Engineer: A glutamate on a loop stands out in this mostly helical site. The target is a putative nucleic acid-binding protein with a PIN domain, from Chamaesiphon: MSIWILDTDHLSLLHRENSQLIERLSLHQQDRVVITIVTAEEQLRGRLSVISKASDPKSKTSLSLAYQNLRLTIESLQEFEQIDFDLEAESIYHQLRQQKIRIGTQDLRIASIALANQATLLTRNYRDFSQVPNLIIDDWTRADR

The starting antibody Fv is: VH: EVQLEQSGAELMKPGASVKISCKATGYTSSLYNAEWIKQRPGHSLEWIGEIKPLEDEEYYNEKVKGKVTFTADASSNTAYMQLSSLTSEDSAVYYCARRRYDLVYWGQGTTLTVSS VL: DIELTQSPATLSVTPGDSVSLSCRASQSVNRLLHWYQQKSHESPRLLIKYANQLDSGIPSRFSGSGSGTDFTLSINSVETEDFGVYFCQQRESDPPTFGGGTKLDIK

Predicted complex (target, then binder):
Amino acid sequence: MSIWILDTDHLSLLHRENSQLIERLSLHQQDRVVITIVTAEEQLRGRLSVISKASDPKSKTSLSLAYQNLRLTIESLQEFEQIDFDLEAESIYHQLRQQKIRIGTQDLRIASIALANQATLLTRNYRDFSQVPNLIIDDWTRADR
Amino acid sequence: EVQLEQSGAELMKPGASVKISCKATGYTSSLYNAEWIKQRPGHSLEWIGEIKPLEDEEYYNEKVKGKVTFTADASSNTAYMQLSSLTSEDSAVYYCARRRYDLVYWGQGTTLTVSS
Amino acid sequence: DIELTQSPATLSVTPGDSVSLSCRASQSVNRLLHWYQQKSHESPRLLIKYANQLDSGIPSRFSGSGSGTDFTLSINSVETEDFGVYFCQQRESDPPTFGGGTKLDIK
């Protein structure tokens, strides 16, 4: 049984109903297709930022719509199993930081979760994630794989 | 059990506007996209477009640009399609479909007749 | 827009016959080709998704095959409830499009 982690870009494309990605998911129904708690954090941070901007009295953004979108995001995250950033992932994260791997902190945490779980990370960001030793990456948004 | 209830048949005059509703019951998620499909008598199905609540986005078939407007009310789980400047070519059955990934549910259809 | 051509336009059969319906795309749609059934005065019903996957609750006498541009829906031992119109749909390229349909009639 394989573990596949949807990076933030894959989750966003799935929400936009990317056809290639949806087909690939239908072919892996016996596998674990999951997201990380770090990706959940990133999605929620985006919605909280909009709420903050909508709180400005001069904003044209509806505050009620901003909160409705937060609720929809919380519901959408519950469609997937979420893997924790546990002690093993934290240890790997610190080891990778000491190796001076030049990718963003959130991406490095996602990579650490993938390594801790011996999972394949599904991402369009091959350039950054290929720098992480021993990380298996793939891209389900490309045809013919 | 999921059910989609569309508003009833409409008889309209050319030039008027009409708003067709599609209410979902039997599930609580407002995440499902609402798609609209047109079927004229003796013709195939034609995709009109969709509204995506999670992305707050709307997509229209280029052929209906300027004729159709989609809206949605998440609190009632109801999607709407408004057609404007009606002509006899708008006479058709209009289906609402609610889709999430590869899951799809269809409404019963709404018959629109435009005659002078 | 991707054009889908279905053949034959009408197919007359006796219950118990086995039939195959064709759908040809104007360009490759990979496996993003779906089949719908529409009975008289009813909304469409999804039968086959991704060329060959039965939707939940669809009888095993239905099957689909093909990839790229040429697709087939097969019905093994047609039953009286199977009469109606069958449409293929592609979702590879926007806008999604449907074929013209094949009407399955009783002989």

Analyst: That is the target's Glu17. Binder residues take H: or L: for heavy or light chain, numbered sequentially along each; unprefixed residues are the target's. None of these binders has been made or tested, so structures and outcomes alike are predictions.

Engineer: H:Arg99 and H:Arg100 form salt bridges with Glu17 and Glu79, while H:Tyr101 lies against Leu14, Ile22 and Glu79, hydrogen-bonding to the last. What do H:R99W, H:R100L and H:Y101H do together?

Analyst: The candidate scores far below the start, with no reliable placement on the target. Stripping positive charge from CDR-H3 probably suits this acidic surface poorly, though no single change is isolated.

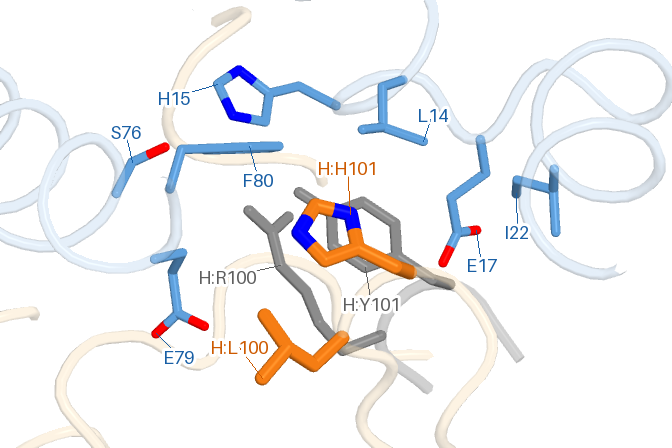
H:Y101H and H:R100L appear near target Leu14, Glu17 and Glu79, with old side chains gray, new ones orange and target residues blue. Here and below, any dashes link polar atoms that lie close in one sampled model; the text follows the consensus of the predictions, so the two can differ.

Engineer: And H:L54V in CDR-H2? The leucine rests on His15, Leu72 and Ser76, its backbone hydrogen-bonding to Arg47.

Analyst: It ranks better and becomes the incumbent. Valine only grazes Leu72, while H:Lys52 trades its bond to the Arg16 backbone for a Glu17 salt bridge. Perhaps the shorter side chain lets the loop resettle.

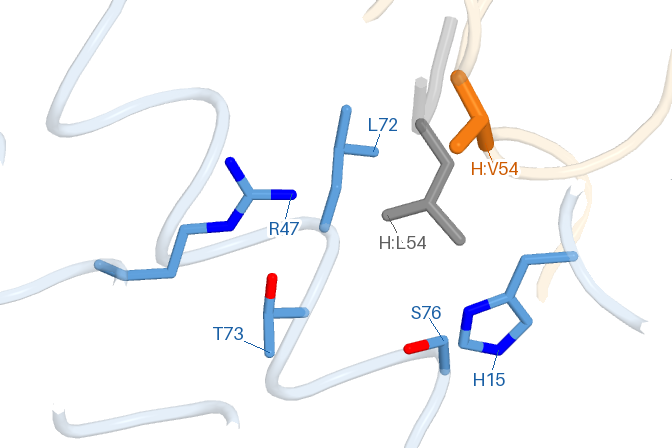
H:L54V is shown with target His15, Arg47, Leu72 and Ser76.

Engineer: What about H:R100K with H:D102E? The arginine pairs with Glu79, and the aspartate touches Ile22.

Analyst: Predicted binding is much weaker, and no dependable pose emerges. Both charges are preserved, so geometry may matter: lysine lacks arginine's forked hydrogen-bonding tip, and glutamate is longer than aspartate.

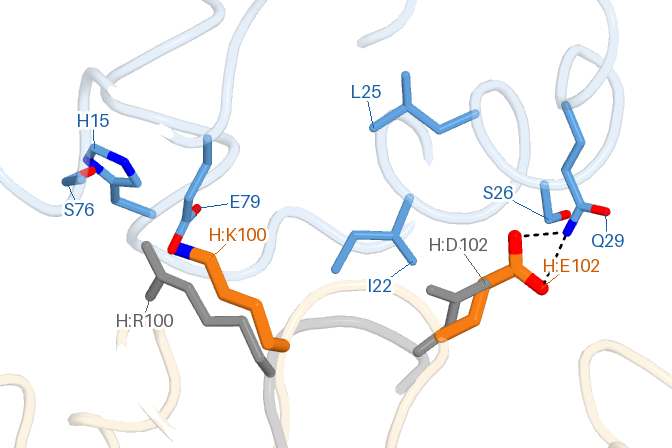
H:D102E and H:R100K are drawn beside target Ile22, Ser26 and Glu79.

Engineer: Take L:N30Y with L:Y50F. In CDR-L1, the asparagine has no lasting contact; in CDR-L2, the tyrosine covers Ile22, Glu23 and Ser26.

Analyst: The modelled interface improves, and both changes carry forward. L:Tyr30 reaches Ala143, while L:Phe50 keeps the same partners without a hydroxyl. The added surface may help, but the credit belongs to the pair.

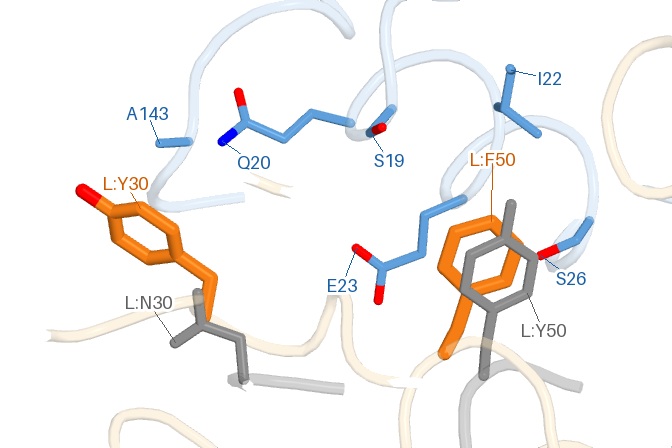
L:Y50F and L:N30Y appear with target Ile22, Glu23, Ser26 and Ala143.

Engineer: Suppose H:D102L comes with L:F50Y. The aspartate brushes Ile22, Ser26 and Gln29, and the phenylalanine sits on Ile22, Glu23 and Ser26.

Analyst: That comes out behind in the prediction. The leucine merely skims Gln29, the tyrosine loses Glu23, and H:Tyr101 loses its hydrogen bond to Glu79. A shifted fit may be responsible.

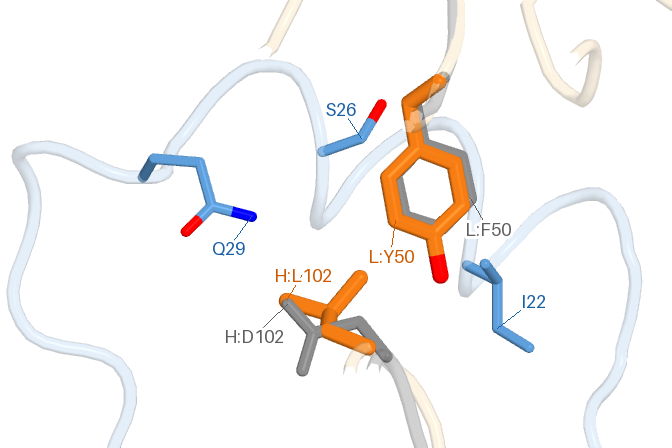
L:F50Y and H:D102L are shown near target Ile22, Ser26 and Gln29, with the old binder laid onto the new pose.

Engineer: How do H:S30N, H:L31R and H:Y101G fare? In CDR-H1, the serine hydrogen-bonds to Glu75 and the leucine spans Leu72, Glu75, Ser76 and Glu79. The tyrosine contacts Leu14 and Glu79.

Analyst: They rank far worse, leaving the pose uncertain. Arginine might seem suited to those glutamates, but losing both the leucine and the ring plausibly removes too much nonpolar packing.

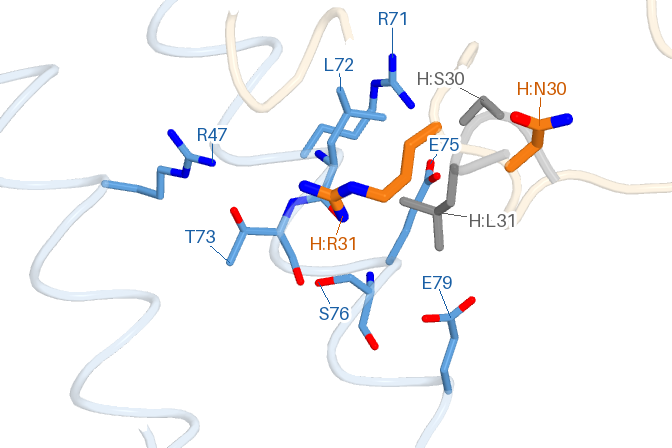
H:L31R and H:S30N appear by target Leu72, Glu75 and Glu79, with the variant laid onto the earlier design's pose.

Engineer: Consider H:Y101H with L:Y30A. The heavy-chain tyrosine meets Leu14 and hydrogen-bonds to Glu79; the light-chain one leans on Ala143.

Analyst: The modelled interface deteriorates. Histidine touches Leu14 and Ile22 and hydrogen-bonds to Glu17, but loses Glu79, while alanine makes no persistent contact. Either shortened reach could explain it.

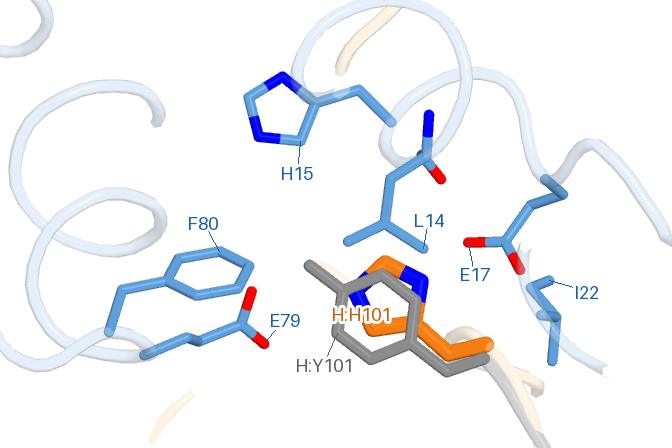
H:Y101H is drawn among target Leu14, Glu17, Ile22 and Glu79.

Engineer: What happens with H:S30P and H:N33G? The serine bonds to Glu75, and the asparagine is only just touching Glu17.

Analyst: The candidate scores about level, so the incumbent stays. Proline finds Leu72 and H:Lys52 pairs with Glu17, but glycine has no regular partner and H:Leu31 slips off Glu75 and Glu79. Gains and losses may cancel.

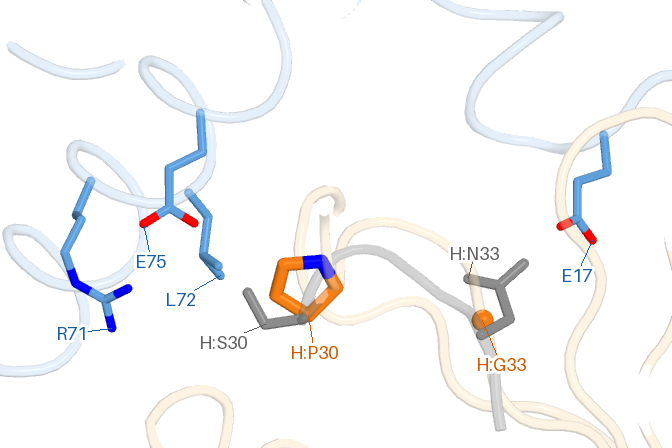
H:S30P and H:N33G are shown with target Glu17, Leu72 and Glu75.

Engineer: And H:S29N, where the serine has no consistent target contact?

Analyst: Predicted binding is essentially unchanged, and the serine remains. Asparagine barely reaches Glu75, which suggests a peripheral position.

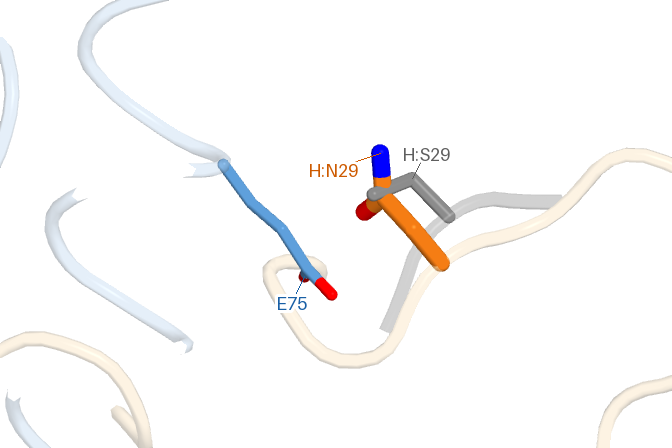
H:S29N appears beside target Glu75.

Engineer: H:Glu55 lies against His15 and Arg16. What does H:E55M do?

Analyst: It comes out ahead in the prediction and is kept. Methionine holds both contacts, and H:Val54 now meets His15. The glutamate had no salt bridge there, so a flexible nonpolar chain probably gives similar packing without the cost of burying a charge.

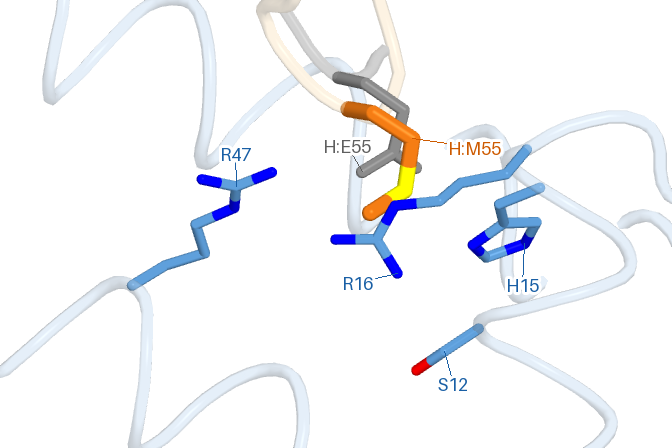
H:E55M is drawn with target Ser12, His15, Arg16 and Arg47.

Engineer: What of H:L31Y, L:Y30L and L:R91G? The leucine covers Leu72, Glu75, Ser76 and Glu79, the tyrosine touches Ala143, and the arginine's backbone bonds to Ser19.

Analyst: Together they score far below the incumbent. H:Tyr31 gains a hydrogen bond to Glu79 but loses Leu72, L:Leu30 meets Gln20 instead of Ala143, and glycine keeps the backbone bond. Lost packing or a looser CDR-L3 could be the cause.

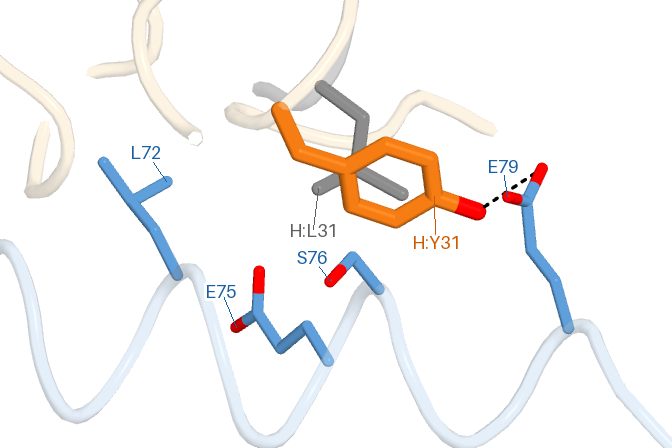
H:L31Y is shown against target Leu72, Glu75, Ser76 and Glu79.

Engineer: How about H:K52F, H:D102L and L:D94L? The lysine touches Arg16 and bonds to its backbone, H:Asp102 grazes Ile22, Ser26 and Gln29, and L:Asp94 has no stable contact.

Analyst: Predicted binding is stronger, and all three enter the incumbent. H:Phe52 rests on Arg16 and Glu17, H:Leu102 settles onto Ile22 and Ser26, and L:Leu94 remains out of contact. Nonpolar packing may be the gain, but H:D102L also appeared in a losing candidate, so its value may depend on context.

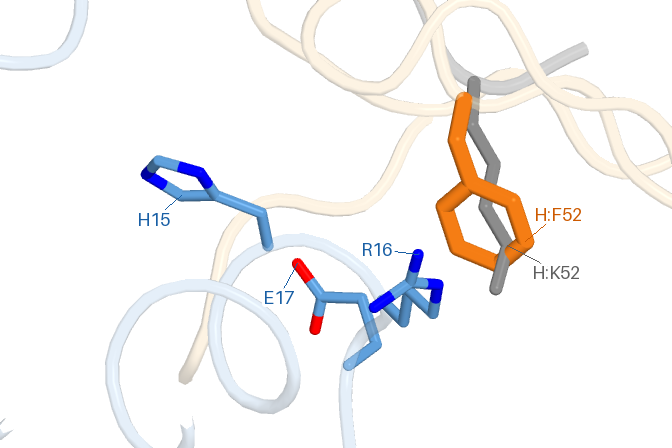
H:K52F appears with target His15, Arg16 and Glu17.

Engineer: Take H:F52K, H:V54S and H:Y101V. The phenylalanine covers Arg16 and Glu17, the valine His15 and Ser76, and the tyrosine touches Leu14 while bonding to Glu17 and Glu79.

Analyst: The modelled interface deteriorates sharply. Lysine bonds to the Arg16 backbone and pairs with Glu17, but serine keeps only the backbone bond to Arg47, and H:Val101 scarcely touches Ile22. The salt bridge apparently cannot offset the missing packing.

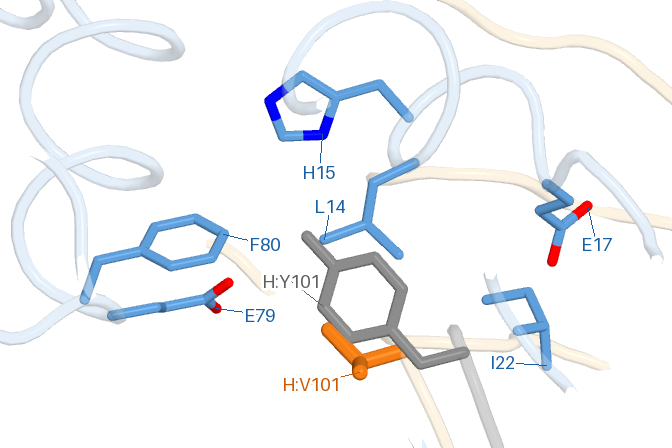
H:Y101V is drawn among target Leu14, Glu17, Ile22 and Glu79.

Engineer: H:Asn33 now hydrogen-bonds to Glu17. What follows from H:N33Y?

Analyst: It ranks much worse. Tyrosine presses against Glu17 without that bond, H:Phe52 loses Arg16 and Glu17, and H:Val54 leaves His15. Since glycine was tolerated in an earlier pair, crowding seems likelier than the missing bond alone.

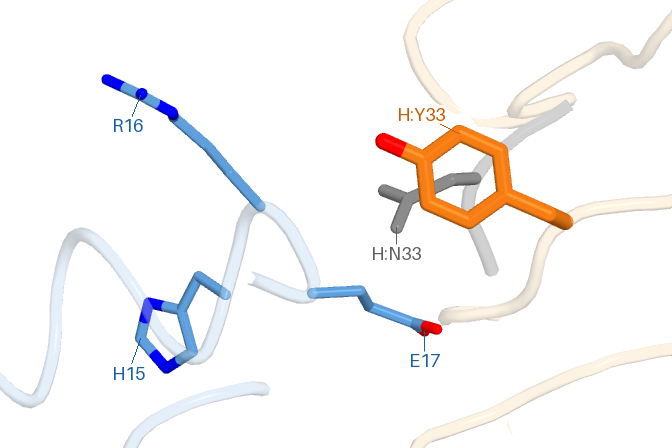
H:N33Y is shown beside target His15, Arg16 and Glu17.

Engineer: Which design is best overall?

Analyst: The one carrying H:K52F, H:L54V, H:E55M, H:D102L, L:N30Y, L:Y50F and L:D94L. It scores far above the start, with a confidently predicted interface: VH: EVQLEQSGAELMKPGASVKISCKATGYTSSLYNAEWIKQRPGHSLEWIGEIFPVMDEEYYNEKVKGKVTFTADASSNTAYMQLSSLTSEDSAVYYCARRRYLLVYWGQGTTLTVSS VL: DIELTQSPATLSVTPGDSVSLSCRASQSVYRLLHWYQQKSHESPRLLIKFANQLDSGIPSRFSGSGSGTDFTLSINSVETEDFGVYFCQQRESLPPTFGGGTKLDIK

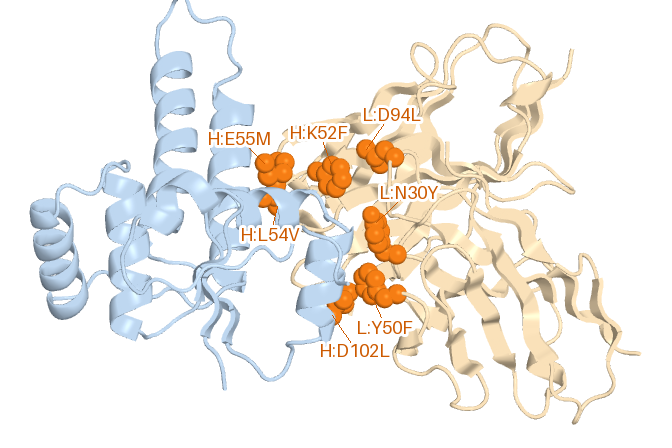
The whole final complex shows the target in pale blue, the binder in pale orange and side chains differing from the start as orange spheres.

Engineer: So what does this target want?

Analyst: The predictions favor nonpolar packing framed by charge pairs. H:Phe52, H:Val54 and H:Met55 cover the stretch from His15 to Glu17, H:Leu31 rests on the Leu72 helix, H:Leu102 and L:Phe50 meet Ile22, and L:Tyr30 reaches Ala143. The best model pairs H:Arg100 with Glu79, H:Glu57 with Arg16, and L:Arg31 with Glu23 and Asp144, while H:Tyr101 links Leu14, Glu17 and Glu79.

Position H:33 appears to need a small side chain, so avoid a ring there. Every candidate replacing H:Leu31, H:Arg100 or H:Tyr101 ranks worse, though always alongside other changes, so the predictions favor keeping that leucine, arginine and tyrosine.